Designing a minibinder against a phosphopantetheine-binding protein

A phenylalanine projects from the start of a helix in the target, a phosphopantetheine-binding protein from Aphanothecaceae, with aliphatic and acidic side chains nearby. The binder has 65 residues and faces this site with two helices joined by a loop. All structures and effects on binding described here are a computational model's plausible estimates, and none has been measured.

Target sequence: MSPLNTKLTAQEIQQWLVDYVAKKLKKDPREISIKTPLSHYGIDSFAELAMIERLETWLNMEIDPTISYDFPTIQQLSNKLAKDLAEIVYF

Starting binder sequence: MSKRERRRRRRMVKRQIYRAVKAGLRSGISLEEMFDVIARYYSRRYGMSLAEIAEIFNEVLEELA

This is the structural model for those sequences.
Amino acid sequence: MSPLNTKLTAQEIQQWLVDYVAKKLKKDPREISIKTPLSHYGIDSFAELAMIERLETWLNMEIDPTISYDFPTIQQLSNKLAKDLAEIVYF
Amino acid sequence: MSKRERRRRRRMVKRQIYRAVKAGLRSGISLEEMFDVIARYYSRRYGMSLAEIAEIFNEVLEELA
Repeated sequence: MSPLNTKLTAQEIQQWLVDYVAKKLKKDPREISIKTPLSHYGIDSFAELAMIERLETWLNMEIDPTISYDFPTIQQLSNKLAKDLAEIVYF
Repeated sequence: MSKRERRRRRRMVKRQIYRAVKAGLRSGISLEEMFDVIARYYSRRYGMSLAEIAEIFNEVLEELA
């Protein structure tokens, strides 16, 4: 996977997360800051697990349910997931 | 997987399920939706059977009641 594909993938994941949070909060996606921690938006433990489950299905990769401890913002999380996805080796 | 490793995994999974179910109950999420999400995640991630996940789920509900 090339660096350009990783960058496009991060942008796609970022937009998905923005849309997810906006829908959960019943807000316009334009109101969602990618630099604000998810916990600040009141995304609780169940909502986070549901989000991760959908991401795992979409991206076909394993995602630790506590990943937001290290990557608490949409920007950090999307970058981390895109990087992890790019490191997957298919044989 | 050893019996000790399975027991440790079960404790970790149960703690995670406990936090998720507690939050979901406070948010008014149905038991059906909570179980659907939890079962899909833990069956995919750890290959746990629906029966094992249901057992843990029911234990958590009893502890929160």

Each round edits the best design so far, and edits always refer to binder positions.

1. G24A enlarges a first-helix glycine that grazes target F46. Y41H replaces a second-helix tyrosine that lies against target L49, I52, E53, E56 and P65 and hydrogen-bonds to the I63 backbone. Predicted affinity falls sharply, and no reliable pose emerges. Crowding near F46 or reduced packing at position 41 could be responsible.

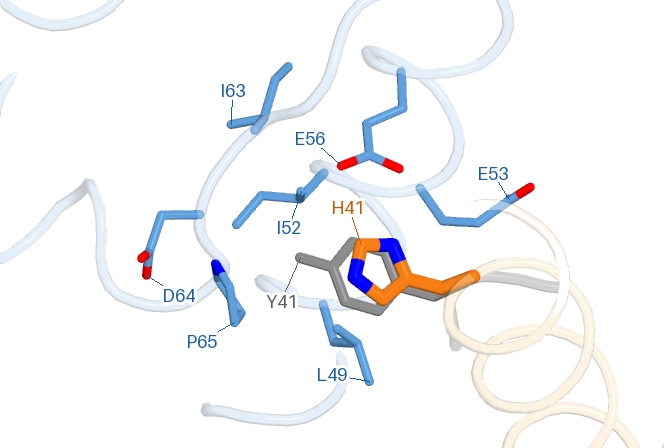
Y41H overlaid on the earlier pose, with the old side chain gray, the new one orange and target residues, including L49, I52 and E53, blue. These views use one predicted model apiece and draw its polar contacts as dashes; the text counts only contacts that most of the models share.

2. A20S and A23D alter first-helix alanines, the former touching target F46 and the latter D44 and S45, while R40I removes a second-helix salt bridge to target E53. The set is predicted to be very damaging. The binder has no dependable placement, perhaps because it gains negative charge and loses positive charge opposite acidic residues.

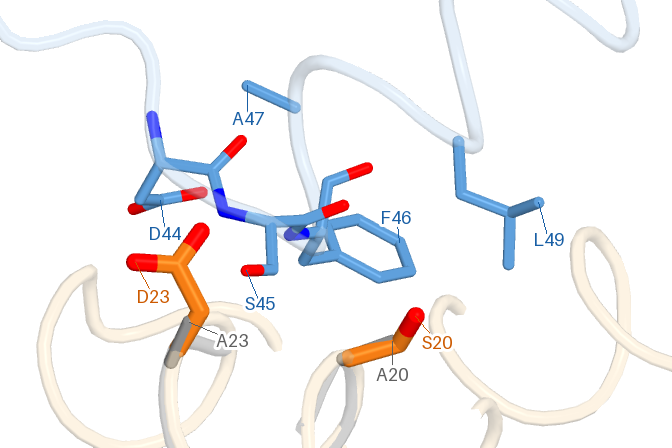
A23D and A20S superimposed on the earlier pose near target D44, S45 and F46.

3. Q16A trims a first-helix glutamine that brushes target P65. R45N replaces a second-helix arginine that pairs with target E62 and hydrogen-bonds to the I63 backbone. Predicted affinity decreases greatly, leaving the pose uncertain. Asparagine, short and neutral, probably cannot reproduce the arginine's interactions.

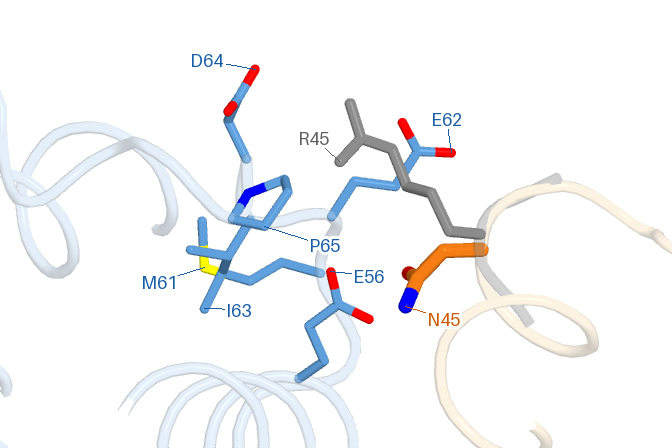
R45N laid onto the earlier pose beside target E62 and I63.

4. R8E reverses a first-helix charge with no steady target partner, and A23G removes a methyl group resting on target D44 and S45. Predicted affinity rises, and both edits are kept. E8 stays unengaged and G23 only skims the target, but binder R19 gains packing and a backbone hydrogen bond with target S45, plus a salt bridge to E48. Binder V37 loses target L49. Glycine may permit a closer approach, although E8 could also stabilize its arginine-rich helix.

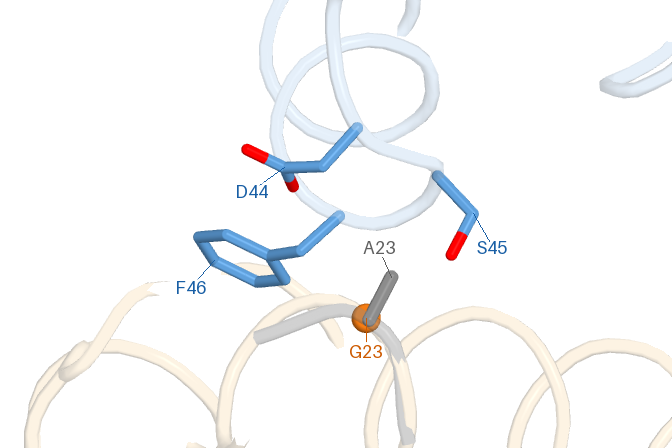
A23G beside target D44, S45 and F46.

5. In the second helix, M34S shortens a methionine lying on target F46, and R44K replaces an arginine hydrogen-bonded to target N60. The pair is predicted to weaken binding substantially. S34 merely grazes F46, K44 brushes target T57, and binder R19 loses its new contacts. Uncovering the aromatic ring plausibly contributes.

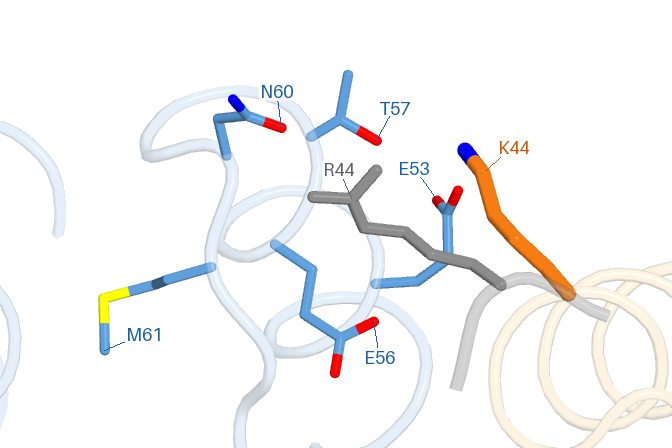
R44K near target E56, T57 and N60.

6. G24I adds bulk where glycine lightly touches target D44 and F46, and R40N gives up the salt bridge to target E53. Predicted affinity falls steeply, with no convincing pose. As in round 1, position 24 may lack room, though neither round isolates it.

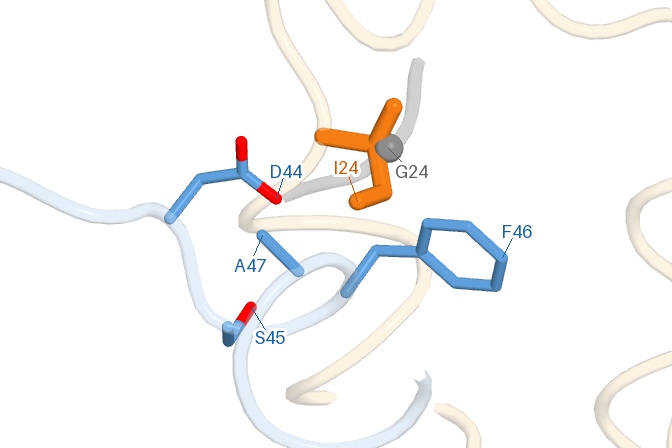
G24I overlaid on the earlier pose near target D44 and F46.

7. Y42R replaces a second-helix tyrosine at the edge of target L49, and R44P removes the hydrogen bond to target N60. These edits are predicted to be severely damaging. No trustworthy complex results; proline may disrupt the helix, and arginine may suit a leucine neighbour poorly.

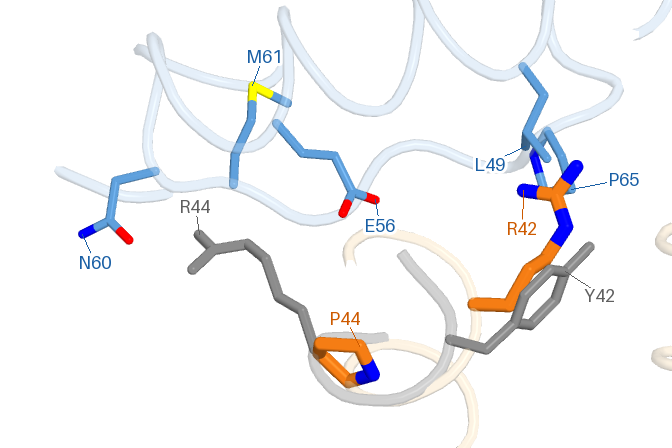
Y42R and R44P on the earlier pose, with target L49, E56 and N60.

8. R19L replaces the arginine engaging target S45 and E48, while V37A shrinks a second-helix valine set against target F46, A50 and E53. There is a large decrease in predicted affinity, and the pose is unresolved. Alanine may leave a gap in the middle of the interface.

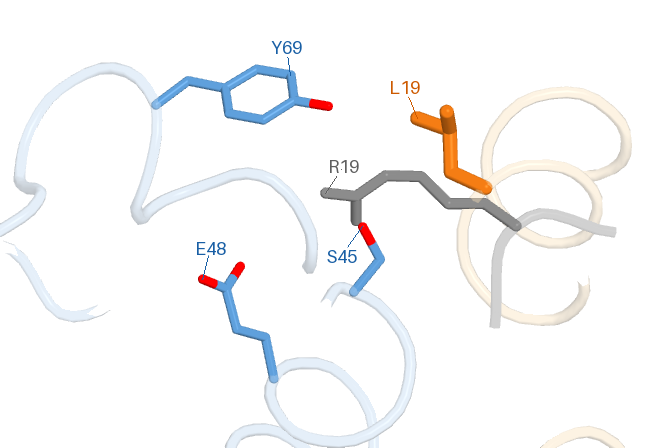
R19L with target S45, E48 and Y69.

9. Q16D puts an acid where glutamine brushes target P65, and R44Y exchanges the partner of target N60 for an aromatic residue. Binding is predicted to weaken greatly. Placement is unreliable, but both edits make the binder less positive, which may be unhelpful near target E62 and D64.

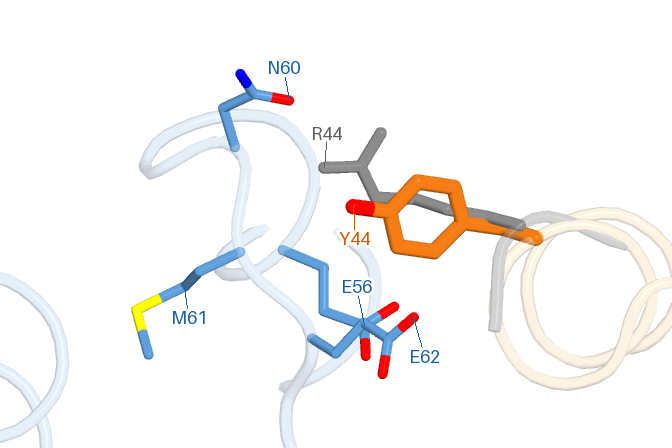
R44Y near target E56, N60 and E62.

10. A20F enlarges an alanine seated on target F46 and L49, I38R charges a second-helix position just touching L49, and R45L removes the salt bridge to target E62. Predicted affinity falls heavily, without a credible pose. Crowding, buried charge and the lost ion pair are all possible causes.

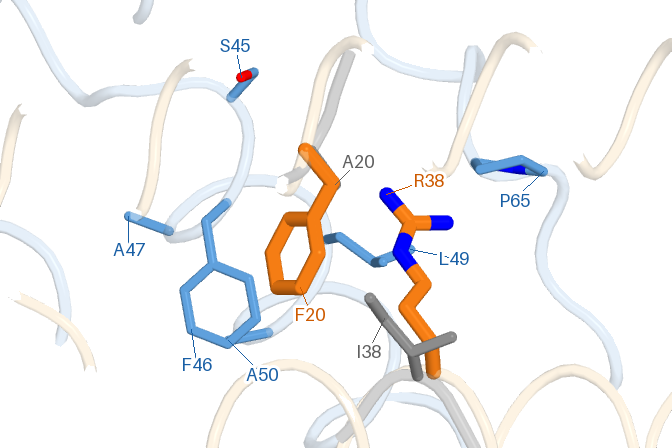
A20F and I38R superimposed on the earlier pose around target F46 and L49.

11. E33R replaces a second-helix glutamate resting on target F46, and I38V shortens the isoleucine bordering target L49. Predicted affinity decreases markedly. R33 makes only glancing contact with target F46 and A50, while V38 still brushes L49. These small changes do not readily explain so large a loss.

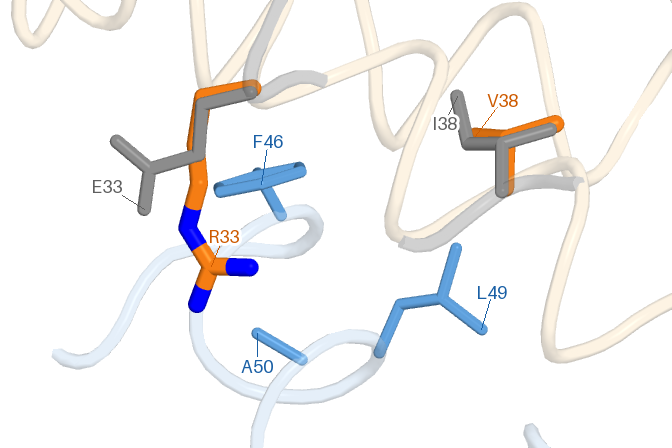
E33R and I38V beside target F46, L49 and A50.

12. A20H puts a ring where alanine meets target F46 and L49, and S27R replaces a first-helix serine hydrogen-bonded to target D44. The combination is predicted to be highly damaging, and no clear pose remains. Together with round 10, this suggests limited space at position 20.

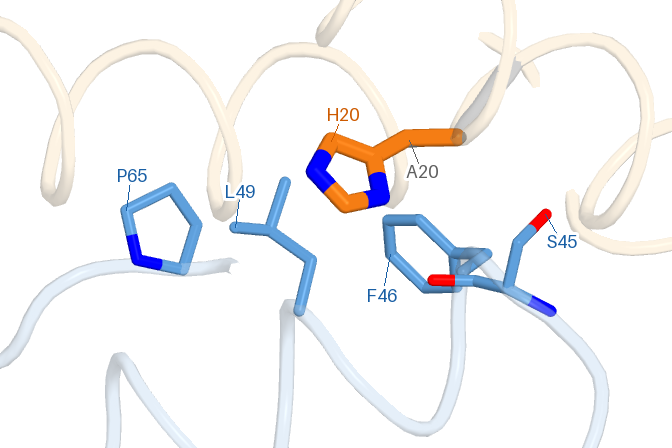
A20H laid onto the earlier pose near target F46 and L49.

13. V37E charges the valine contacting target F46, A50 and E53. Y41L replaces the tyrosine that covers target L49, E53, E56 and P65 and bonds to the I63 backbone. Predicted affinity falls a long way. E37 retains only F46, L41 retains only L49, and binder R19 and E33 lose contacts, although R44 and R45 gain some. A carboxylate between target F46 and E53 seems a poor fit.

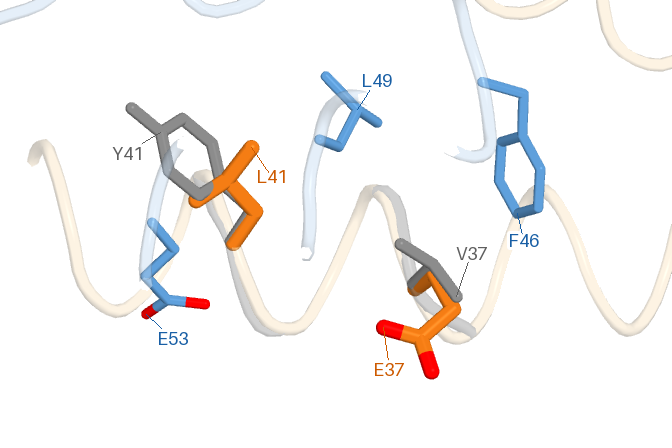
Y41L and V37E with target F46, L49 and E53, the old binder overlaid on the new pose.

14. S27M removes the hydroxyl bonded to target D44, and E33R again replaces the glutamate on target F46. The edits are predicted to weaken binding considerably, and the pose is indeterminate. Arginine at 33, shared with round 11, may fit poorly, but it is never tested alone.

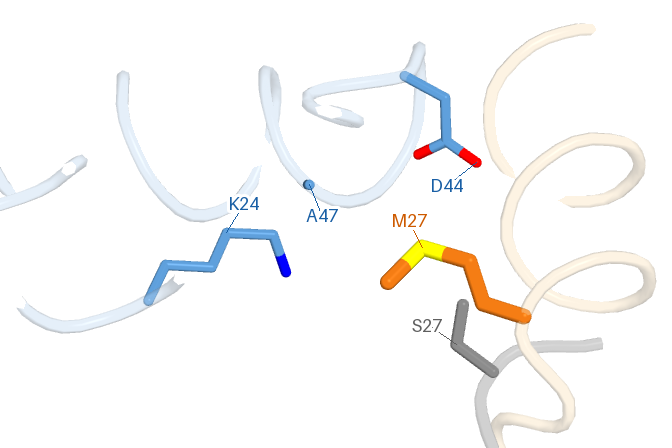
S27M near target K24, D44 and A47.

15. R19E reverses the charge engaging target S45 and E48, S27D replaces the serine bonded to target D44, and Y41L again replaces the tyrosine spanning target L49 and P65. Predicted affinity increases, and all three edits carry forward. L41 nestles against target L49, I52, E53 and E56, whereas E19 grazes target S45 and D27 has no steady partner. Binder R26 now pairs with target D44, and Q16 reaches target T66. Binder V37 trades target A50 for L49, and R44 loses its bond to target N60. The gain may reflect this overall resettling. Since leucine can be accommodated, V37E becomes the likelier culprit in round 13.

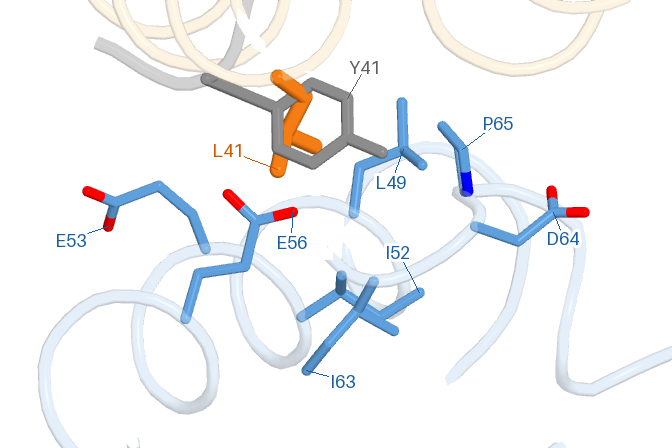
Y41L among target L49, I52, E53 and E56.

16. I29Y in the loop and E33K in the second helix both change residues lying on target F46. The pair is predicted to be advantageous and joins the best design so far. Y29 covers target F46 and A47 and hydrogen-bonds to target K24, K33 keeps the F46 contact, and binder I38 now reaches that ring too. Fuller enclosure of the phenylalanine is a likely reason. Positive charge alone seems insufficient, given the E33R rounds.

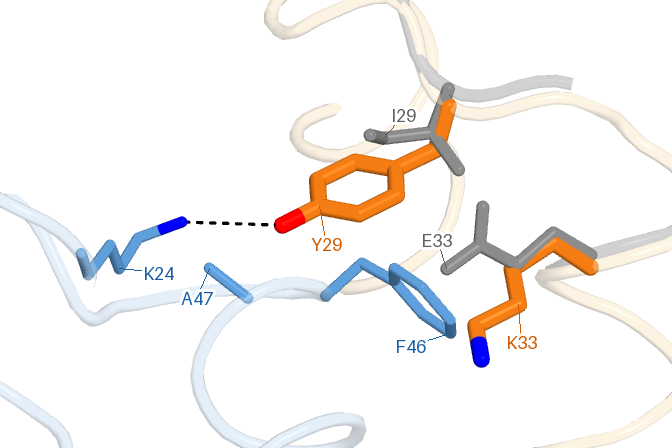
I29Y and E33K with target K24, F46 and A47.

17. R40T removes the salt bridge to target E53, and L41K charges the position contacting target L49, I52, E53 and E56. Predicted affinity decreases sharply, and the binder cannot be placed with confidence. Despite the nearby acids, position 41 probably needs a nonpolar surface, and the lost bridge may add to the cost.

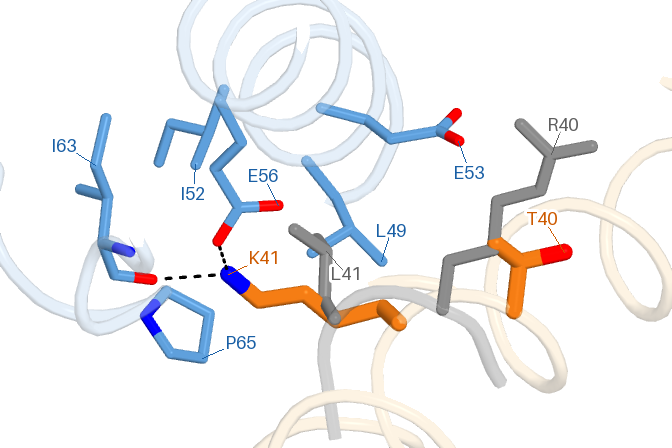
L41K and R40T near target L49, I52, E53 and E56.

18. Q16L replaces the glutamine against target T66, and I38V trims the isoleucine now touching target F46. Binding is predicted to weaken greatly. L16 has no steady contact, and V38 only skims target F46 and L49. Binder A20, R44 and R45 lose some packing, though R44 gains a salt bridge to target E62. Either edit may loosen the fit across both helices.

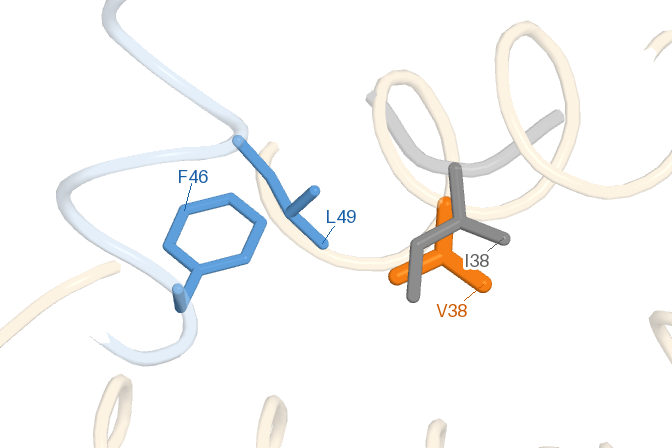
I38V beside target F46 and L49.

The best design overall is that of round 16, carrying R8E, R19E, A23G, S27D, I29Y, E33K and Y41L. Its predicted affinity is far above that of the start, and its interface is modelled with confidence.

Final binder sequence: MSKRERRERRRMVKRQIYEAVKGGLRDGYSLEKMFDVIARLYSRRYGMSLAEIAEIFNEVLEELA

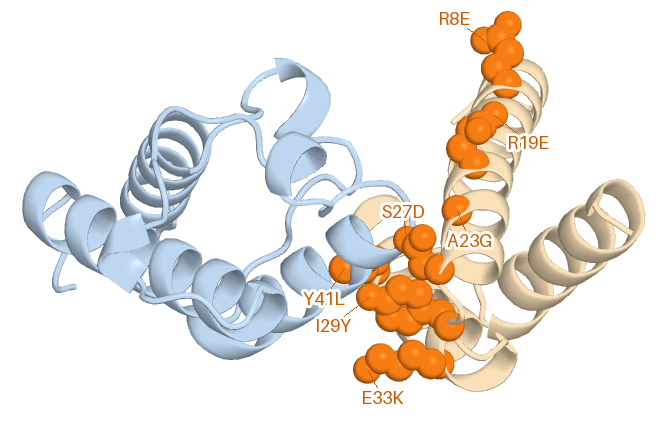
The final complex, with the target pale blue, the binder pale orange and side chains that differ from the start as orange spheres.

The predictions favor a binder that surrounds target F46 with an aromatic residue at 29, hydrophobic residues at 34, 37 and 38, and the lysine chain at 33. Leucine at 41 extends this nonpolar surface over target L49 and I52, while binder Y42 and Q16 meet target P65 and T66. Small residues at 20, 23 and 24 appear to let the first helix sit close. Arginines answer the acidic rim: binder R26 pairs with target D44, R40 with E53, R44 with E56, and R45 with E62 and D64. Binder D27 lies near the like-charged target D44, so it may be merely tolerated.

The predictions disfavor bulk at 20 or 24, smaller side chains at 34, 37 or 38, charge at 37, 38 or 41, proline in the second helix, and loss of the arginines at 40, 44 and 45. Because every round combines edits, each of these preferences remains an inference.